# Changes to a nanobody directed at a Malassezia OTU domain-containing protein

Target, an OTU domain-containing protein from Malassezia: MSGEPKKMSRQQRRQMAKDAREQQRLDSIRADVEREMAEAPQVNQSAVEEAGLKQLCDELQVQVHEITPDGHCLFNAVADQMNVRYPAQEPYTYENMRRAAASFMRQHAEEFMPFISDLDESSAGMDESSQKKDPKARFMEYCDAMENSSAWGGQPELLALSKVLYTPIYVIQAGLPIIKIGEEEFKDRSPLCIAYHVKMYGLGEHYNSLRPKV

Starting nanobody, numbered sequentially rather than by an antibody scheme: QVQLVESGGGLVQAGGSLTLSCVASGRTSYVYGMGWFRQAPGKEREFVAAINLLLGLTNYADSVKGRFTISRDDAKNTVYLQMNSLKPEETAVYYCAAGPFNLGLGIPESDQYWGQGTQVTVSS

Here is the predicted structure of the unmutated complex.
Amino acid sequence: MSGEPKKMSRQQRRQMAKDAREQQRLDSIRADVEREMAEAPQVNQSAVEEAGLKQLCDELQVQVHEITPDGHCLFNAVADQMNVRYPAQEPYTYENMRRAAASFMRQHAEEFMPFISDLDESSAGMDESSQKKDPKARFMEYCDAMENSSAWGGQPELLALSKVLYTPIYVIQAGLPIIKIGEEEFKDRSPLCIAYHVKMYGLGEHYNSLRPKV
Amino acid sequence: QVQLVESGGGLVQAGGSLTLSCVASGRTSYVYGMGWFRQAPGKEREFVAAINLLLGLTNYADSVKGRFTISRDDAKNTVYLQMNSLKPEETAVYYCAAGPFNLGLGIPESDQYWGQGTQVTVSS
């Protein structure tokens, strides 16, 4: 019988009306969140990030030197800064930056272990050969990966590098205060300046070098 | 505290060779660089060579490049300075230094540990 439903029950119509009102509330919440997240019309988040970074660079008298967007970018950015600001007879490279960071962190494991969130990751429900090791053994594996792979570095590695290189490291991100690593300890030294980008390259997080303007 | 002990100094004829050693002991986990300075009579202490133990990079004073080689033995906490083709003007007390940074980049001497020095005399 191809007869179409001519009429829904009263209960069905009331339920549809309730569902519609609830969806309207959800849509309104979604719209409010979107409005609070976006105050500039047609603003590309990457373009906003880039414009804010340019202003900070003008204030600091630095310019962006682009670093290859791969797992080594933090270490290449720091190496570039050292090669420009504190050149040595042998070049700084991402390889020696990784080695130095990892070696320093191994020597100071108790200071760094609390900053490495992956070390506390539970293996509950995952009964593998990588099952629960003591935290220090997992930390040493983290350091080995940081030294010998393309694992991405972060603030723990920048702290280690500031100590090893005896120099402050400034991390500049548009819309946020400058992160000044090692500022008090090394304040008589010109800082290494690197830019942190969240969305500029579509790969997520990235670091570039901020060289002094010529 | 870090203690540095130099050895290998002595008398050598011009054009000769000598190897200096520096052994570090004590709290060496905070030693990231080691190197050599020298002080001739009546002169300021000057940089000779350094090695960064974490980076593996070396640095030499221009006057010694190609003739001096700094190296290390991590198992013994020892740094060596091989000095070849020595000149009379290189007569000096040679000091081992160790600290938290690459030496010879203008880091204040107060941030470094120093040995007592070893005399090197290069005769004509």

All structures and binding effects are computed, and experiments might show otherwise.

## Ser29Phe/Ile107Gly

Binder Ser29, in CDR1, only grazes target Gln107 and His108, while Ile107, in CDR3, rests against target Tyr166. Predicted binding is greatly reduced relative to the starting design, which remains the reference. No reliable complex emerges, so contacts cannot show which change is responsible.

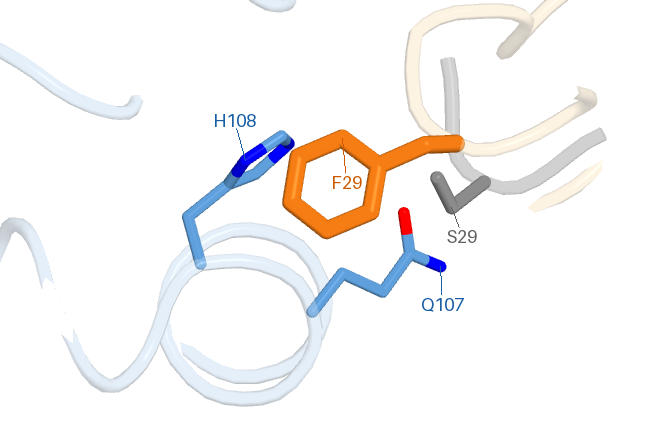
Ser29Phe, overlaid on the reference pose near target Gln107 and His108, with the old side chain gray, the new one orange and target residues blue. Dashes in these pictures mark polar contacts in a single prediction; the text goes by what most predictions agree on, which may be fewer bonds.

## Leu54Trp/Asp111Ile

Leu54 of CDR2 lies against target Ala100, Phe104 and Val164, and Asp111 of CDR3 hydrogen-bonds to target Tyr166. The calculation strongly disfavors this candidate and cannot place it with confidence. Tryptophan may crowd the nonpolar patch, and the isoleucine side chain cannot form the hydrogen bond.

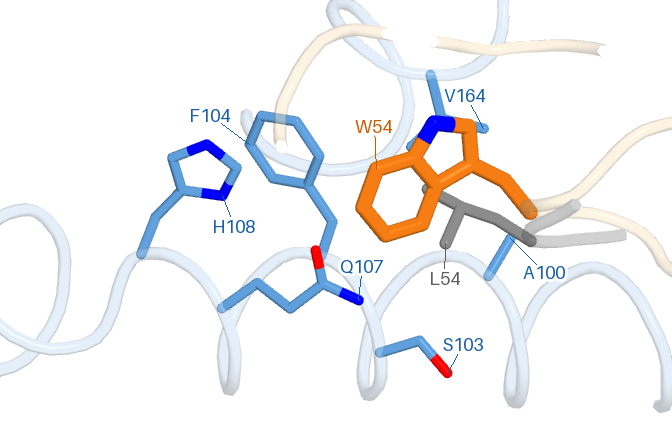
Leu54Trp with target residues including Ala100, Phe104 and Val164.

## Tyr30Phe/Leu55Val

Tyr30 of CDR1 contacts target His108. Leu55 of CDR2 touches target Asn96 and Ala100, and its backbone hydrogen-bonds to target Arg99. The changes are predicted to weaken binding sharply.

Phe30 keeps its partner and Val55 meets target Arg99 and Ala100, but binder Thr58 and Asn59 lose their hydrogen bonds to target Glu90 and Gln89. CDR2 may be less well seated in this combination.

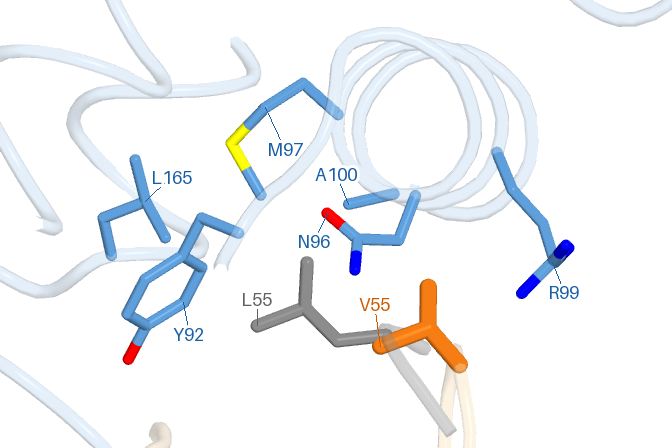
Leu55Val with target residues including Asn96, Arg99 and Ala100.

## Leu54Ala/Leu105Arg

Binder Leu54 covers target Ala100, Phe104 and Val164, whereas Leu105 of CDR3 just reaches target Arg189. Predicted binding is much reduced.

In a shifted pose, Arg105 hydrogen-bonds to the backbone of target Pro87, but Ala54 retains only target Ala100, and binder Tyr32 loses its bond to target His108. Lost nonpolar coverage plausibly outweighs the gain.

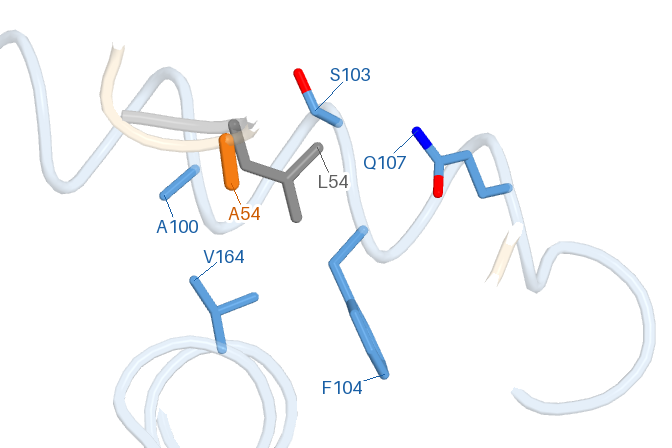
Leu54Ala with target residues including Ala100, Phe104 and Val164.

## Leu105Glu/Ile107Gly

In CDR3, Leu105 brushes target Arg189 and Ile107 leans on target Tyr166. This pair is disfavored by the calculation.

Neither new residue holds a steady contact, and binder Asp111 loses its hydrogen bond to target Tyr166. Glycine may loosen the loop around that ring, while glutamate forms no lasting salt bridge with the arginine.

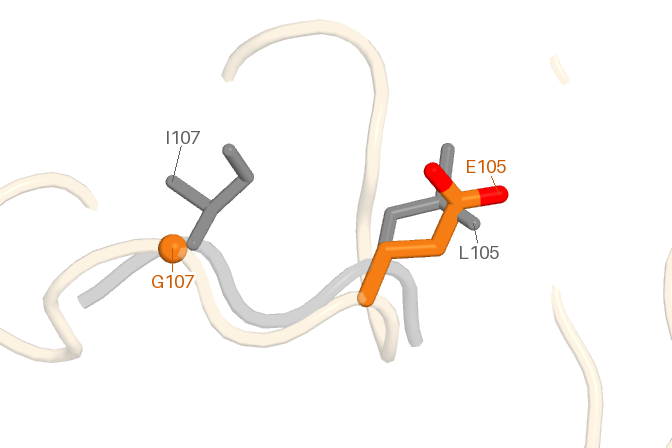
Leu105Glu/Ile107Gly, with the reference binder overlaid on the new pose and no target residue close enough to draw.

## Gly56Asp/Leu105His

Gly56 of CDR2 has marginal contact with target Glu90 and Arg99, as binder Leu105 does with target Arg189. Predicted binding is improved, and this candidate becomes the reference.

Asp56 settles against target Arg99, and His105 lies on target Tyr86 and hydrogen-bonds to its backbone. Binder Leu55 gains target Met97, although the backbone bonds of binder Leu55 and Thr58 are lost. Charge complementarity and ring packing may both help, but their contributions are not separated.

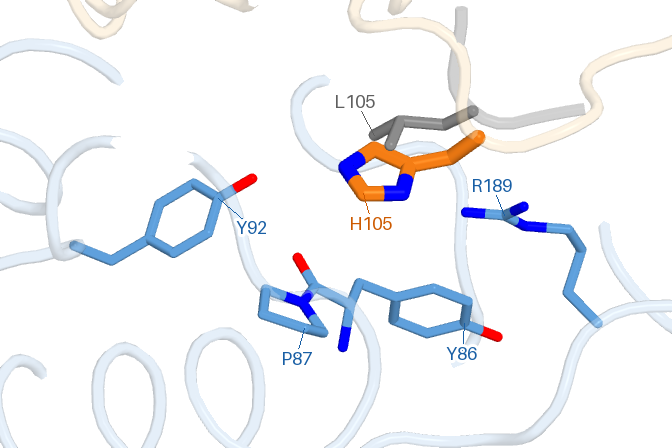
Leu105His with target Tyr86, Pro87, Tyr92 and Arg189.

## Leu54Tyr/Pro100Glu

Binder Leu54 sits on target Ala100, Phe104 and Val164, and Pro100 of CDR3 on target Tyr166. Against the new reference, the changes are predicted to weaken binding.

The pose moves, and Tyr54 adds target Ser103 and a hydrogen bond to target Gln107. Glu100 scarcely reaches target Tyr166, which also loses its bond to binder Asp111. Replacing a rigid, nonpolar proline with a charged side chain may unsettle this site.

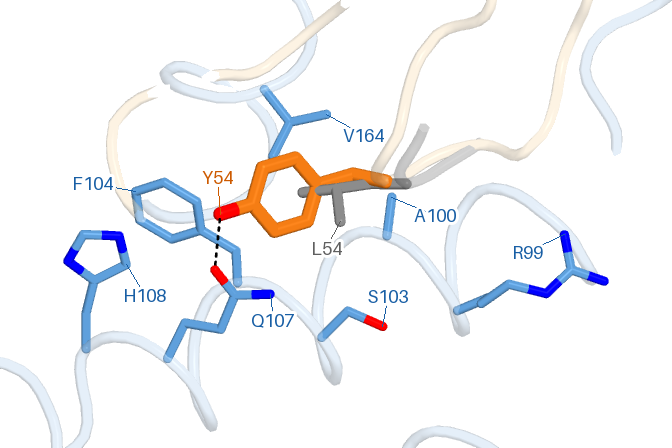
Leu54Tyr with target residues including Ser103, Phe104 and Gln107.

## Leu54Tyr/Leu57Ile

In CDR2, Leu54 contacts target Ala100, Phe104 and Val164, and Leu57 contacts target Tyr92. Predicted binding is reduced.

Tyr54 again extends its contacts and bonds to target Gln107, while Ile57 stays on target Tyr92. These contacts do not explain the decline.

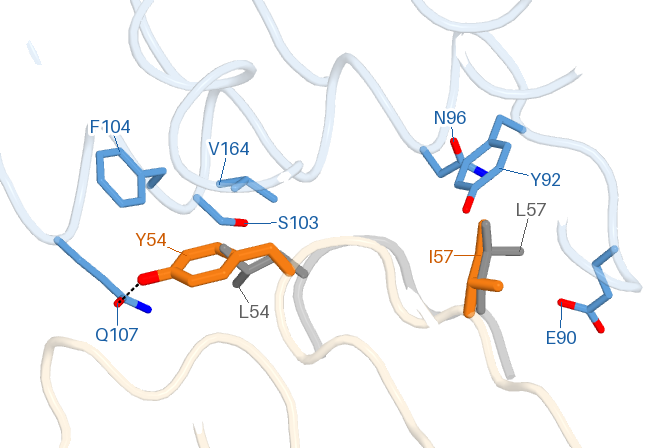
Leu54Tyr/Leu57Ile with target residues including Tyr92, Phe104 and Gln107.

## Leu55Val/Phe101Trp

In the reference, binder Leu55 touches target Tyr92, Asn96, Met97, Ala100 and Leu165. Phe101 of CDR3 touches target Met82, Leu165 and Tyr166. The candidate is strongly disfavored by the calculation.

The binder shifts, leaving Val55 on target Arg99 and Ala100 and Trp101 on target Leu165 alone. Binder Asn59 and Lys65 release target Gln89. Shrinking one hydrophobic side chain while enlarging another may spoil their joint fit.

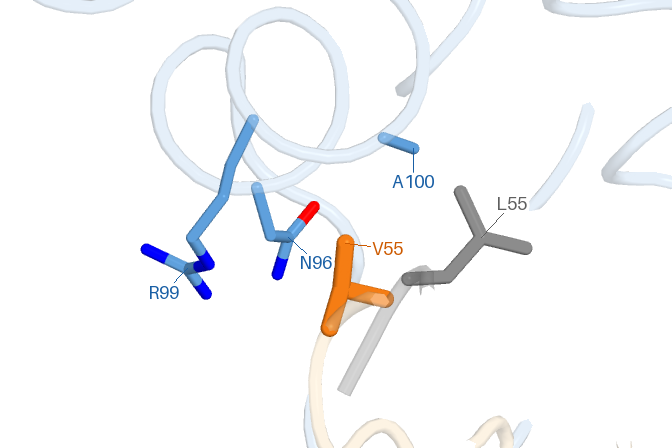
Leu55Val near target Asn96, Arg99 and Ala100, with the reference binder overlaid on the new pose.

## His105Met/Asp111Tyr

Binder His105 and Asp111 each combine packing with a hydrogen bond, at target Tyr86 and Tyr166 respectively. Replacing both is predicted to weaken binding greatly, and no dependable pose results. Methionine is a poor hydrogen-bonding partner and tyrosine is much bulkier than aspartate, so both attachments may suffer.

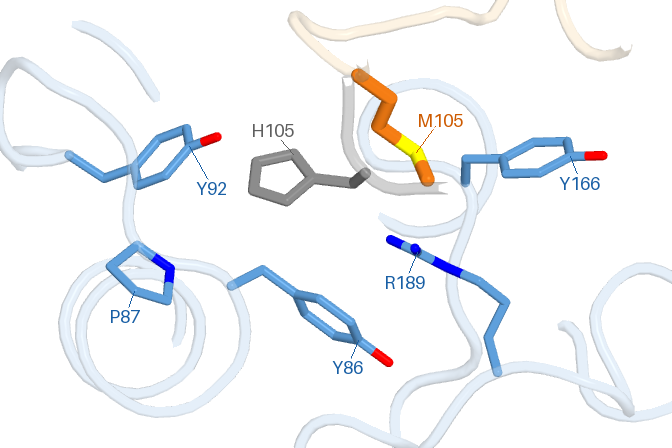
His105Met with target residues including Tyr86, Pro87 and Arg189.

## Leu57Lys/His105Leu

Binder Leu57 rests on target Tyr92, and binder His105 engages target Tyr86. The calculation disfavors the pair.

Lys57 keeps its tyrosine contact and hydrogen-bonds to the backbones of target Glu90 and Pro91. The restored Leu105 makes a backbone bond to target Arg189 but leaves target Tyr86, and binder Leu54 loses target Ala100 and Phe104. The new bonds apparently do not repay the lost packing.

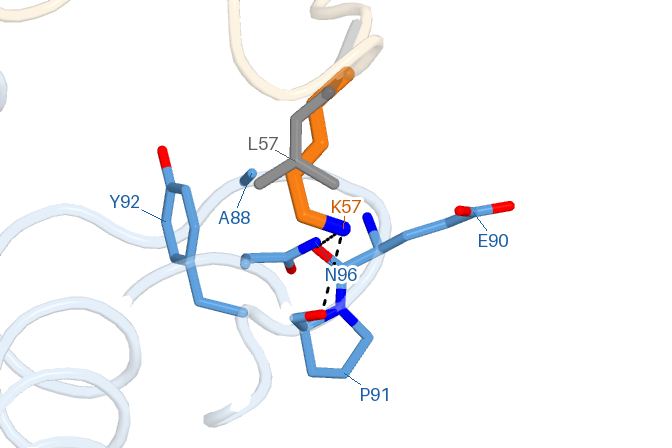
Leu57Lys with target residues including Glu90, Pro91 and Tyr92.

## Leu55Trp/Asp111Gly

Binder Leu55 nestles among target Tyr92, Asn96, Met97, Ala100 and Leu165, while binder Asp111 bonds to target Tyr166. Predicted binding is severely reduced, with no trustworthy pose. Tryptophan may be too large here. All three candidates that replace Asp111 lack a reliable pose, which suggests that it matters, although each carries a second change.

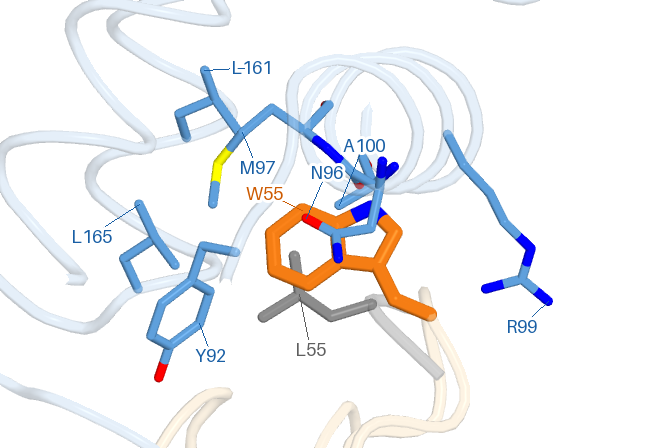
Leu55Trp, overlaid on the reference pose, with target residues including Tyr92, Met97 and Leu165.

## Leu55Val/Leu57Ile

Both CDR2 leucines touch target Tyr92, and Leu55 also reaches target Asn96, Met97, Ala100 and Leu165. Together the changes are predicted to strengthen binding, and both join Gly56Asp/Leu105His in the reference.

In a shifted pose, Val55 contacts target Asn96 and Arg99, and Ile57 keeps target Tyr92. Binder Thr58 gains hydrogen bonds to target Gln89 and Glu90, as binder Asn59 and Tyr60 lose theirs to that glutamine. Each change was disfavored with other partners, so the two β-branched residues may act together to reseat CDR2.

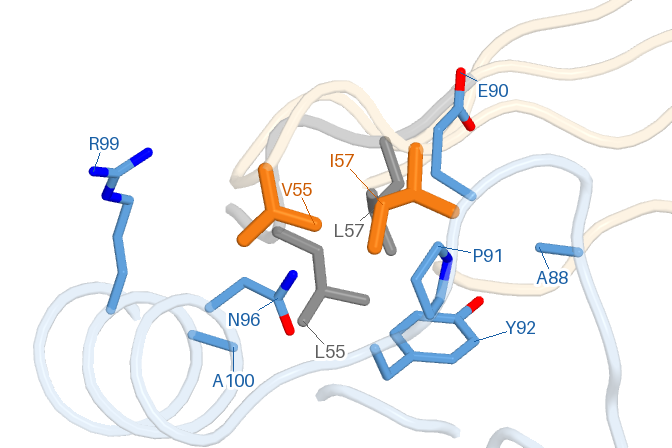
Leu55Val/Leu57Ile with target residues including Glu90, Tyr92, Asn96 and Arg99.

## Gly104Leu/Gln112Leu

Neither Gly104 nor Gln112, both in CDR3, has a persistent target contact. Predicted binding is greatly reduced.

The leucines find no steady partner either, and binder Thr58 loses its bonds to target Gln89 and Glu90. The effect is probably indirect, perhaps through a loop shape that requires glycine.

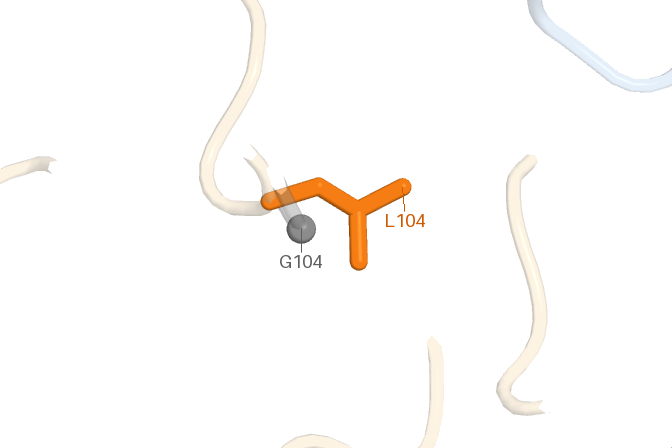
Gly104Leu, with no target residue close enough to draw.

## Leu54Tyr/Phe101Trp

Binder Leu54 now contacts target Ala100 and Ser103, and binder Phe101 contacts target Tyr92, Val164 and Leu165. The calculation strongly disfavors this combination.

Tyr54 bonds to target Gln107, but Trp101 only skims target Val164 and Tyr166, and binder Thr58 loses its backbone bond to target Gln89. As before, the larger ring at position 101 seems to fit the hydrophobic surface poorly.

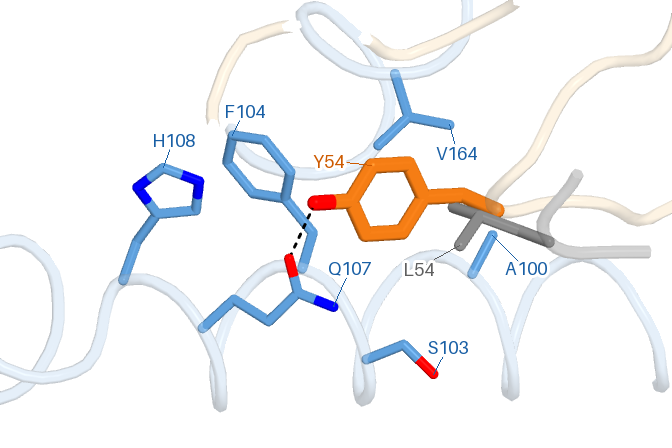
Leu54Tyr with target residues including Ala100, Ser103 and Gln107.

## Leu54Tyr/Gly104Leu

Binder Leu54 lies on target Ala100 and Ser103, while Gly104 has no stable target partner. The changes are predicted to weaken binding markedly.

Tyr54 makes its broader contacts, and Leu104 reaches target Tyr86 and Ala88. However, the pose moves, binder Tyr30 leaves target His108, and binder Thr58 loses its bond to target Gln89. The added bulk may displace contacts elsewhere.

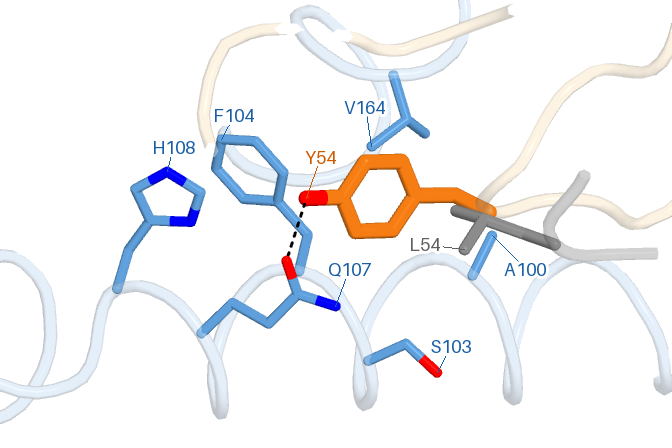
Leu54Tyr with target residues including Phe104, Gln107 and His108.

## The resulting design

The best design carries Leu55Val/Gly56Asp/Leu57Ile/Leu105His. Its interface is modelled with confidence, and predicted binding is greatly improved over the start.

Sequence: QVQLVESGGGLVQAGGSLTLSCVASGRTSYVYGMGWFRQAPGKEREFVAAINLLVDITNYADSVKGRFTISRDDAKNTVYLQMNSLKPEETAVYYCAAGPFNLGHGIPESDQYWGQGTQVTVSS

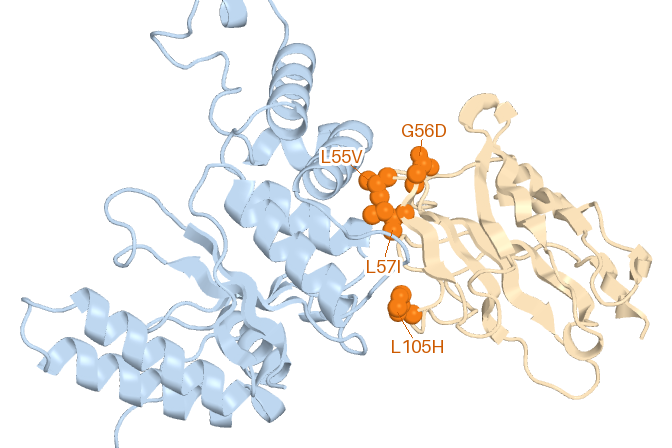
The whole complex, with the target pale blue, the binder pale orange and side chains that differ from the start as orange spheres.

## What the predictions favor

In CDR1, the favored design sets the aromatic Tyr30 and Tyr32 around target Phe104. In CDR2, the predictions favor moderately sized aliphatic side chains: Leu54 on target Ala100 and Ser103, and Val55 paired with Ile57 along target Tyr92, Asn96 and Arg99. Binder Thr58 supplies hydrogen bonds to target Gln89 and Glu90. The acidic Asp56 is favored together with His105, but is not among the best design's main contacts.

In CDR3, the predictions favor Phe101 on target Tyr92, Val164 and Leu165, and His105 as a hydrogen-bonding ring at target Tyr86 and Pro87. Target Tyr166 is best served by the binder's nonpolar Pro100 and Ile107 and a hydrogen bond from Asp111.

Because changes come in pairs, individual blame is uncertain. Still, the predictions argue against tryptophan at binder positions 54, 55 and 101, tyrosine or alanine at 54, leucine at 104, and removing the side chains that surround target Tyr166, even when a candidate gains contacts elsewhere.